Side-chain edits in a minibinder directed at KdpE

The starting design was a helical minibinder of 89 residues that could not be placed reliably on its target, the bacterial transcriptional regulatory protein KdpE. All structures and outcomes below were computed by a predictive model rather than measured, and real binding may differ.

Target sequence: MSDTPRIRILIVDDEPQIVRALRINLKVRGYDVATAASGSEALRVAADFHPEIVLLDLGLPDFDGIDVIGGLRGWTDIPIVVLSARTDSADTVEALDAGADDFVTKPFEMDALLARLRAALRRGPRAVEEAVVQTDSFSVDLSTKTVTRDGKTVHLTRTEWGVLELLARNRGKLVSQKEILQTVWGPKHERETHYLRIYLGQLRQKLEDDPSQPRHLLTETGMGYRLV

Starting binder sequence: MREAVRQVIEVNREFRGRLSERAYNDVMEALERAYENAPEGLSPEEVKMRVNNIIMELPVLMPDVDENVFIDLLKAQVRQVERWVRENQ

Each mutant was made from, and compared with, the best design so far, called the template. All edits were in the binder.

(1) The edit p.Met56Asn put a short amide in place of a methionine in helix 3 whose partners were unknown. The mutant ranked about level with the template and was not kept. Its position on KdpE was equally uncertain, so the tie said little about this site.

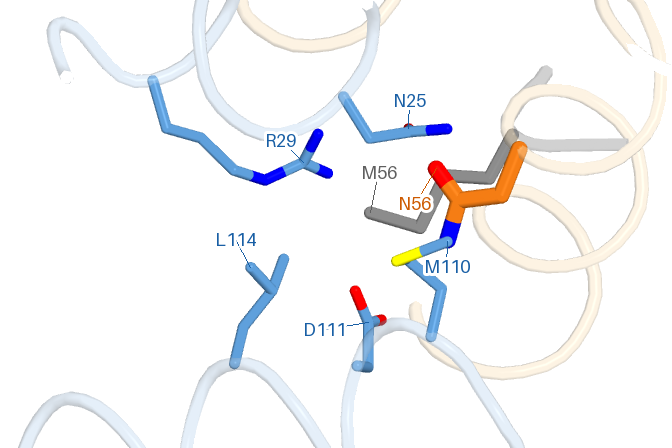
The p.Met56Asn edit (old side chain gray, new orange) with target Asn25, Arg29, Met110, Asp111 and Leu114 (blue). In every panel, a dashed line is a polar contact in that particular model; the text follows the consensus of the predictions, so the two can differ.

(2) In p.Met56Gln/p.Pro63Phe, the same methionine became polar and a proline in the following loop became aromatic; neither had assignable contacts. The pair underperformed in silico. With the binder still unplaced, contacts offered no explanation, and neither edit could be singled out.

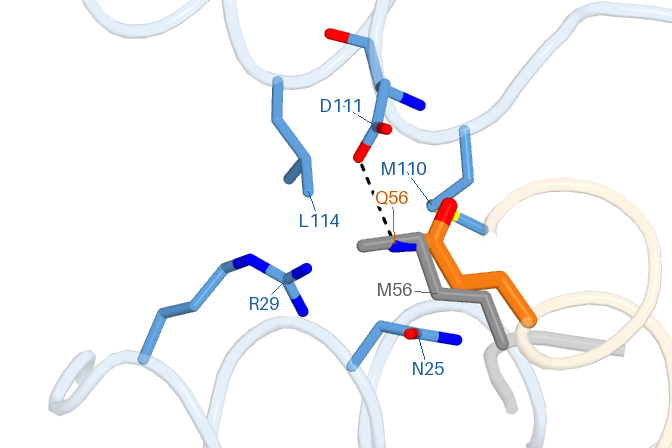
The p.Met56Gln edit with target Asn25, Arg29, Met110, Asp111 and Leu114.

(3) The edit p.Val60Leu lengthened a hydrophobic side chain in helix 3 that had no established partner. Predicted binding was essentially unchanged, and valine stayed. The added carbon did not settle the binder on the target.

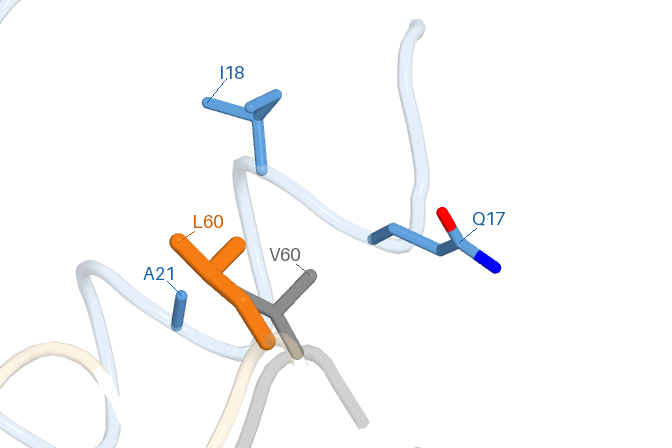
The p.Val60Leu edit with target Gln17, Ile18 and Ala21.

(4) In helix 4, p.Glu67Lys reversed the charge of a glutamate whose contacts were undefined. This was predicted to impair binding. A preference for negative charge was possible, but neither complex was reliable enough to show a cause.

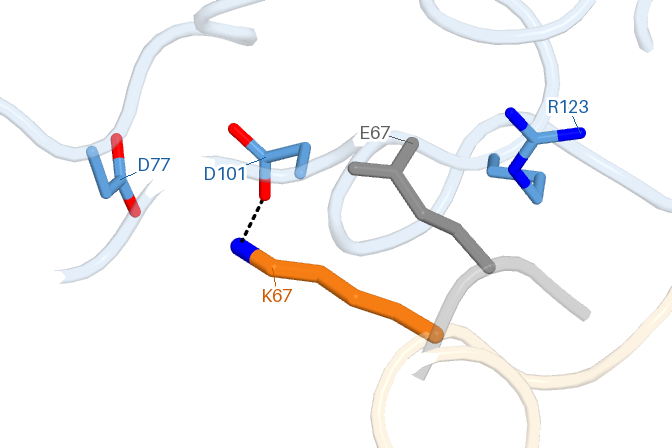
The p.Glu67Lys edit, with the old binder laid onto the new pose, beside target Asp77, Asp101 and Arg123.

(5) With p.Val60Tyr, the helix 3 valine, still without known partners, gave way to a phenol ring. The mutant ranked far higher and became the template. The binder now had a defined position, with Tyr60 against target Ala21 and Met110. The broad ring probably spanned a hydrophobic patch that valine and leucine were too small to cover.

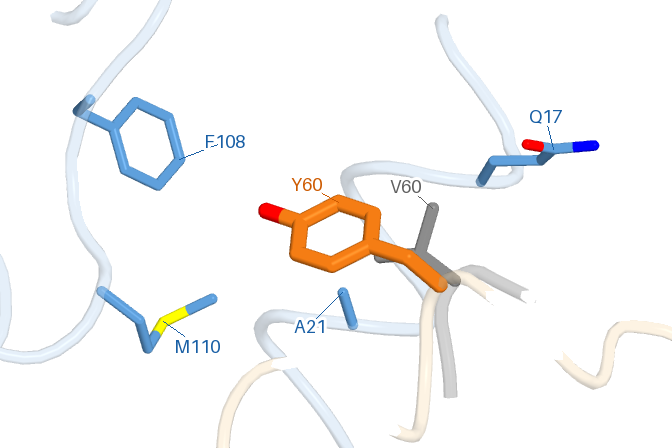
The p.Val60Tyr edit with target Gln17, Ala21, Phe108 and Met110.

(6) The edit p.Met56Thr shortened a residue that now lay against target Asn25, Arg29, Met110, Asp111 and Leu114 and formed a backbone hydrogen bond with Asn25. It was predicted to weaken binding. Thr56 kept that bond but touched only target Asn25 and Met110, suggesting that a short, branched side chain lacked the reach of flexible methionine.

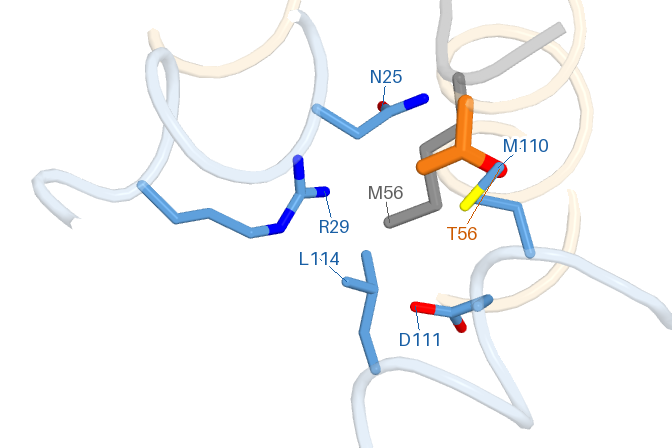
The p.Met56Thr edit with target Asn25, Arg29, Met110, Asp111 and Leu114.

(7) The pair p.Tyr60Phe/p.Leu74Pro removed the hydroxyl from the ring beside target Ala21 and Met110 and replaced a helix 4 leucine that touched target Val28. The mutant ranked far lower, and its placement became uncertain. Proline cannot donate a backbone hydrogen bond and may have disrupted the helix, although the effect of losing the hydroxyl was not isolated.

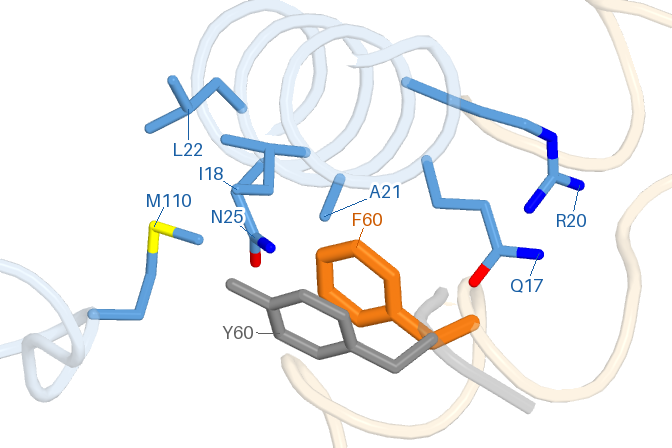
The p.Tyr60Phe edit, laid onto the template's pose, with target residues including Gln17, Ala21 and Met110.

(8) In p.Phe70Pro, proline replaced a helix 4 phenylalanine that rested on target Ile24. The edit was predicted to diminish binding greatly, and no dependable complex remained. Distortion of the helix was a plausible cause, since proline changes the backbone as well as the side chain.

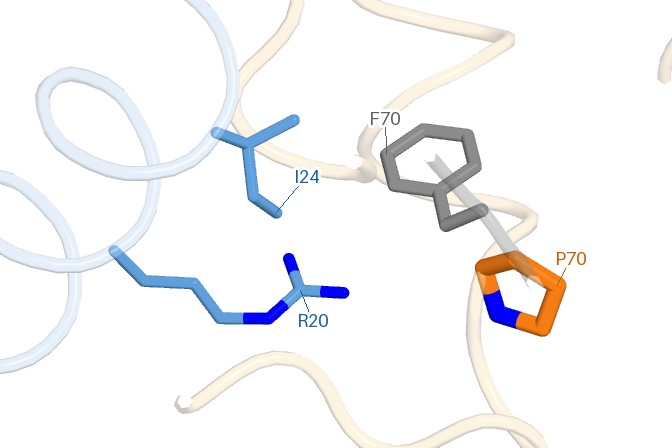
The p.Phe70Pro edit, laid onto the template's pose, with target Arg20 and Ile24.

(9) The edit p.Glu67Leu removed the charge from a residue that touched target Arg23 and Ile24 and formed a salt bridge with that arginine. In silico, the mutant underperformed by a wide margin and lost its defined position. Leucine is similar in size to glutamate, which pointed to the missing carboxylate as the likely reason.

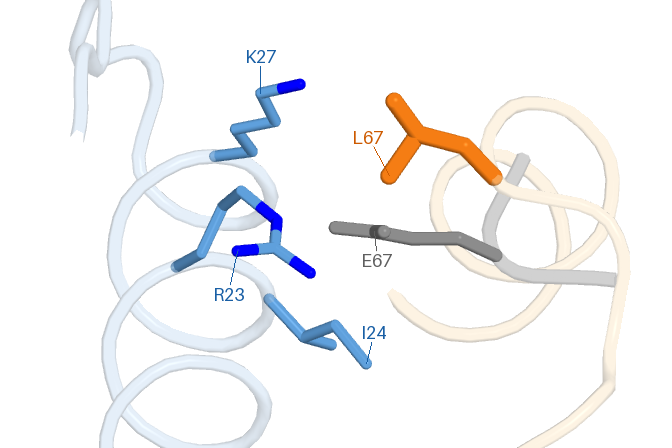
The p.Glu67Leu edit, laid onto the template's pose, with target Arg23, Ile24 and Lys27.

(10) The edits p.Met56His/p.Lys75Gln altered the methionine among target Asn25, Arg29, Met110, Asp111 and Leu114, and a helix 4 lysine against target Val28. Together they were predicted to impair binding severely. His56 kept its contacts with target Asn25 and Met110 and hydrogen-bonded to Arg29, but missed Asp111 and Leu114. Binder Gln75 still met target Val28, binder Leu74 no longer did, and binder Tyr60 reached target Ile18. The gains apparently did not offset the lost packing, though either edit could have been responsible.

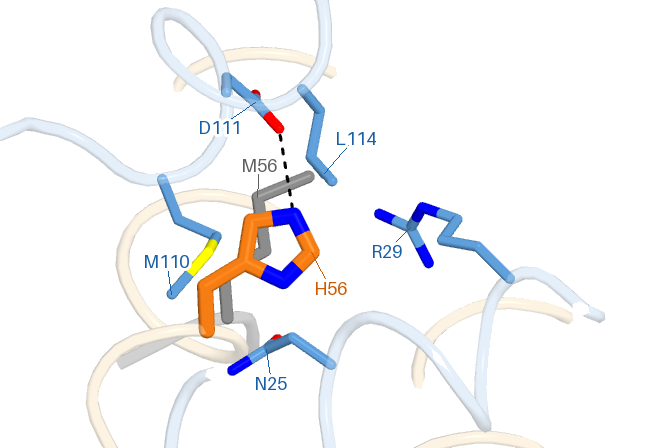
The p.Met56His edit with target Asn25, Arg29, Met110, Asp111 and Leu114.

(11) With p.Glu57Phe, an aromatic ring replaced a helix 3 glutamate that only grazed target Met110. This mutant ranked far lower. Phe57 lay against target Phe108 and Met110, binder Met49 met target Glu109, and binder Asn52 and Tyr60 hydrogen-bonded to target Asp111 and Glu15, respectively. However, binder Met56 lost target Arg29 and Leu114, and binder Pro59 lost target Ala21. The ring may have shifted helix 3, trading a close fit for less useful contacts.

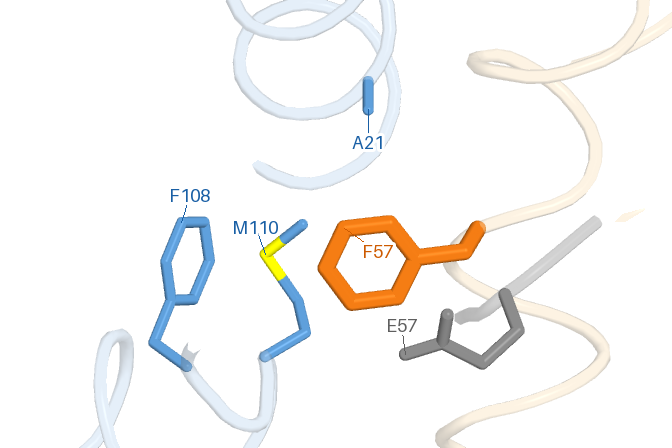
The p.Glu57Phe edit with target Ala21, Phe108 and Met110.

(12) The pair p.Glu67Gly/p.Leu74Val removed the side chain that met target Arg23 and Ile24 and shortened the one on target Val28. Binding was predicted to weaken sharply, and the binder could no longer be located with confidence. Loss of the salt bridge and the lower helix propensity of both new residues may each have contributed.

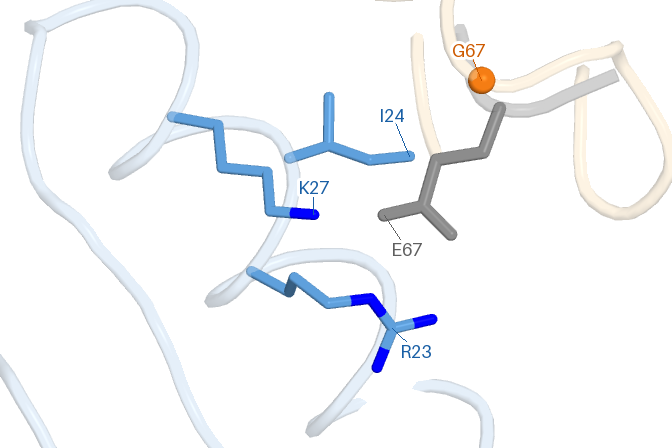
The p.Glu67Gly edit, laid onto the template's pose, with target Arg23, Ile24 and Lys27.

(13) In p.Glu67Phe, a large ring replaced the glutamate that paired with target Arg23 and touched Ile24. The mutant underperformed heavily in silico, with no settled orientation. As with leucine, hydrophobic surface seemed a poor substitute for an acid facing a basic residue.

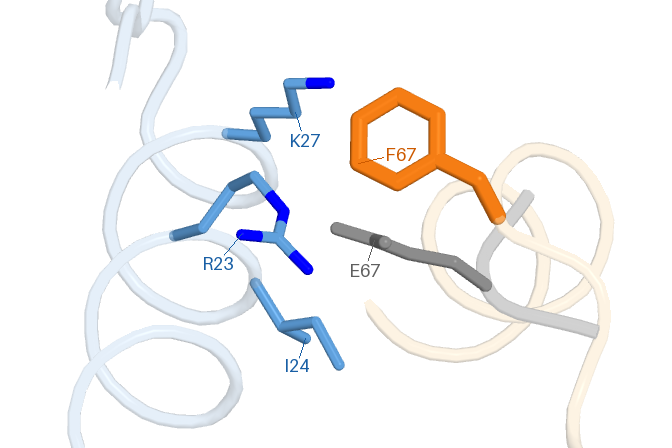
The p.Glu67Phe edit, laid onto the template's pose, with target Arg23, Ile24 and Lys27.

(14) The edit p.Asn68Asp added negative charge at a helix 4 position that made no consistent contact with KdpE. The mutant ranked lower. Asp68 had no regular partner on the target either, so the contacts did not explain the result.

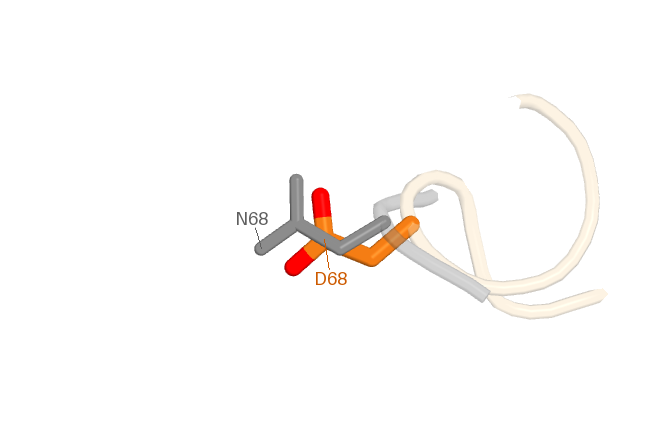
The p.Asn68Asp edit, with no target residue near enough to be drawn.

(15) The edits p.Val65Ala/p.Leu74Tyr trimmed a loop valine that brushed target Arg20 and enlarged the leucine on target Val28. They were predicted to diminish binding greatly, and the arrangement of the complex became doubtful. Tyrosine may have crowded the interface, or alanine may have loosened the loop; the two could not be separated.

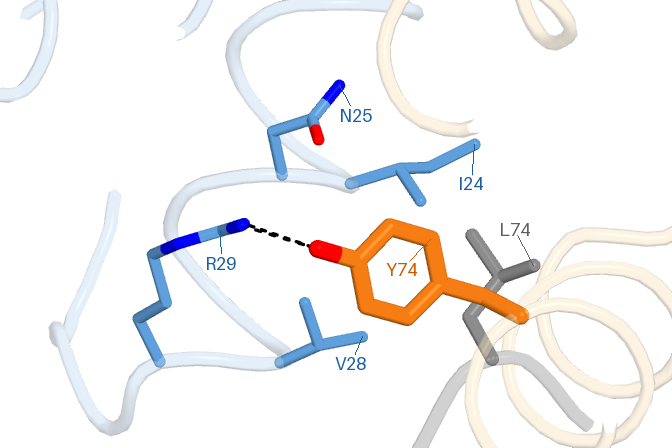
The p.Leu74Tyr edit with target Ile24, Asn25, Val28 and Arg29.

(16) With p.Pro59Ile, isoleucine replaced a helix 3 proline that sat against target Ala21 and Ile24 and made a backbone hydrogen bond to Arg20. The edit was predicted to impair binding strongly. Ile59 retained only target Ile24, while binder Met56 lost its hydrogen bond to target Asn25 and its contacts with Met110 and Asp111. The compact proline probably helped seat this whole stretch of the binder.

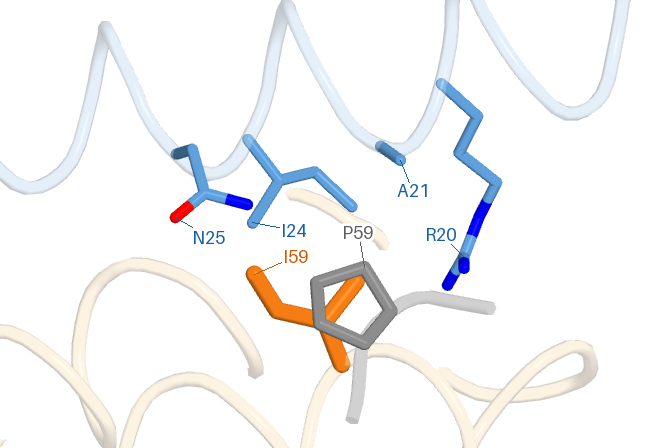
The p.Pro59Ile edit with target Arg20, Ala21, Ile24 and Asn25.

(17) In helix 4, p.Phe70Val/p.Val78Phe shrank the residue on target Ile24 and enlarged one that scarcely reached target Val28. The mutant far outperformed the template in silico and replaced it. Val70 still touched target Ile24, and Phe78 rested on Val28. Binder Tyr60 gained target Gln17 and binder Val65 formed a backbone hydrogen bond to target Arg20, while binder Met56 lost target Arg29. Moving bulk along the helix may have improved the fit, but neither edit was tested alone.

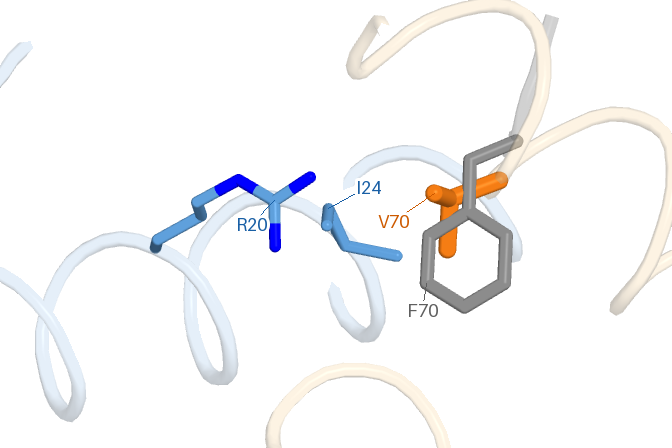
The p.Phe70Val edit with target Arg20 and Ile24.

(18) The edit p.Lys75Val put a short, branched residue in place of the lysine lying against target Val28. The mutant ranked lower and was not kept. Val75 touched the same residue, so the contacts gave no clear reason; the lost charge or valine's poorer fit in helices may have mattered.

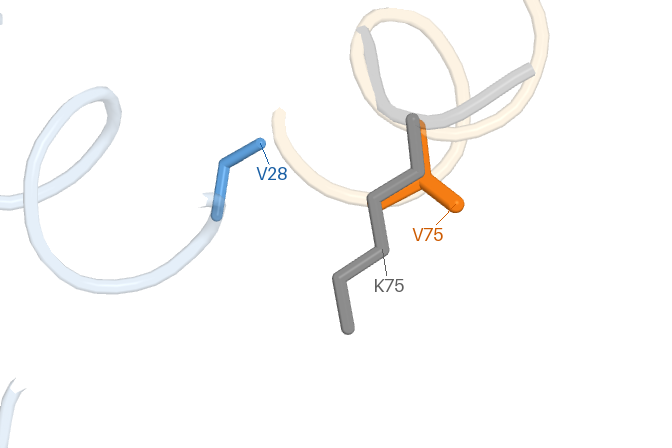
The p.Lys75Val edit with target Val28.

The best design overall was mutant 17, which carried p.Val60Tyr/p.Phe70Val/p.Val78Phe. It ranked far higher than the starting design, and its interface was predicted with confidence.

Final binder sequence: MREAVRQVIEVNREFRGRLSERAYNDVMEALERAYENAPEGLSPEEVKMRVNNIIMELPYLMPDVDENVVIDLLKAQFRQVERWVRENQ

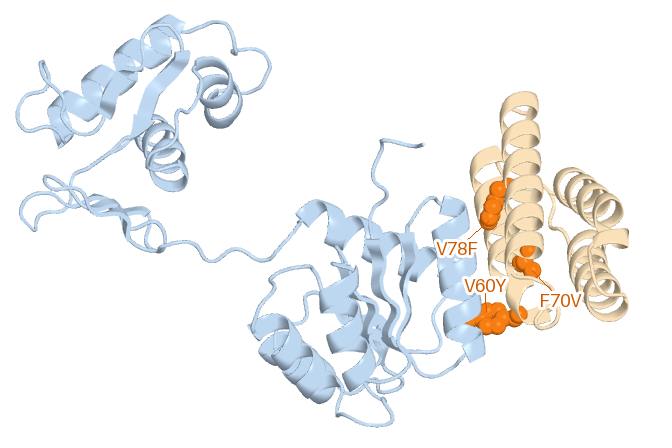
The final complex, with the target pale blue, the binder pale orange and the side chains that differ from the start as orange spheres.

On this helical surface of KdpE, the predictions favored hydrophobic packing from two binder helices, bordered by polar contacts. In helix 3, they favored tyrosine over smaller aliphatic residues at position 60, against target Gln17 and Ala21, and a compact proline at 59, against target Ala21 and Ile24. Position 56 was best served by a long, flexible methionine reaching target Asn25, Met110, Asp111 and Leu114. Binder Asn53 hydrogen-bonded to target Asp111, and binder Pro59, Met62 and Val65 made backbone hydrogen bonds with target Arg20.

In helix 4, the predictions favored glutamate at 67, which formed salt bridges with target Arg23 and Lys27 in the final model. Binder Val70, Ile71, Leu74, Lys75 and Phe78 covered the hydrophobic patch at target Ile24 and Val28, with a small residue at 70 and an aromatic one at 78 supported only as a pair. The predictions argued against removing the acid at 67, putting proline into helix 4, shortening Met56 once the binder was seated, replacing Pro59, or placing phenylalanine at 57, aspartate at 68 or valine at 75. New contacts were no guarantee of a higher rank when they came at the expense of the packing around binder Met56.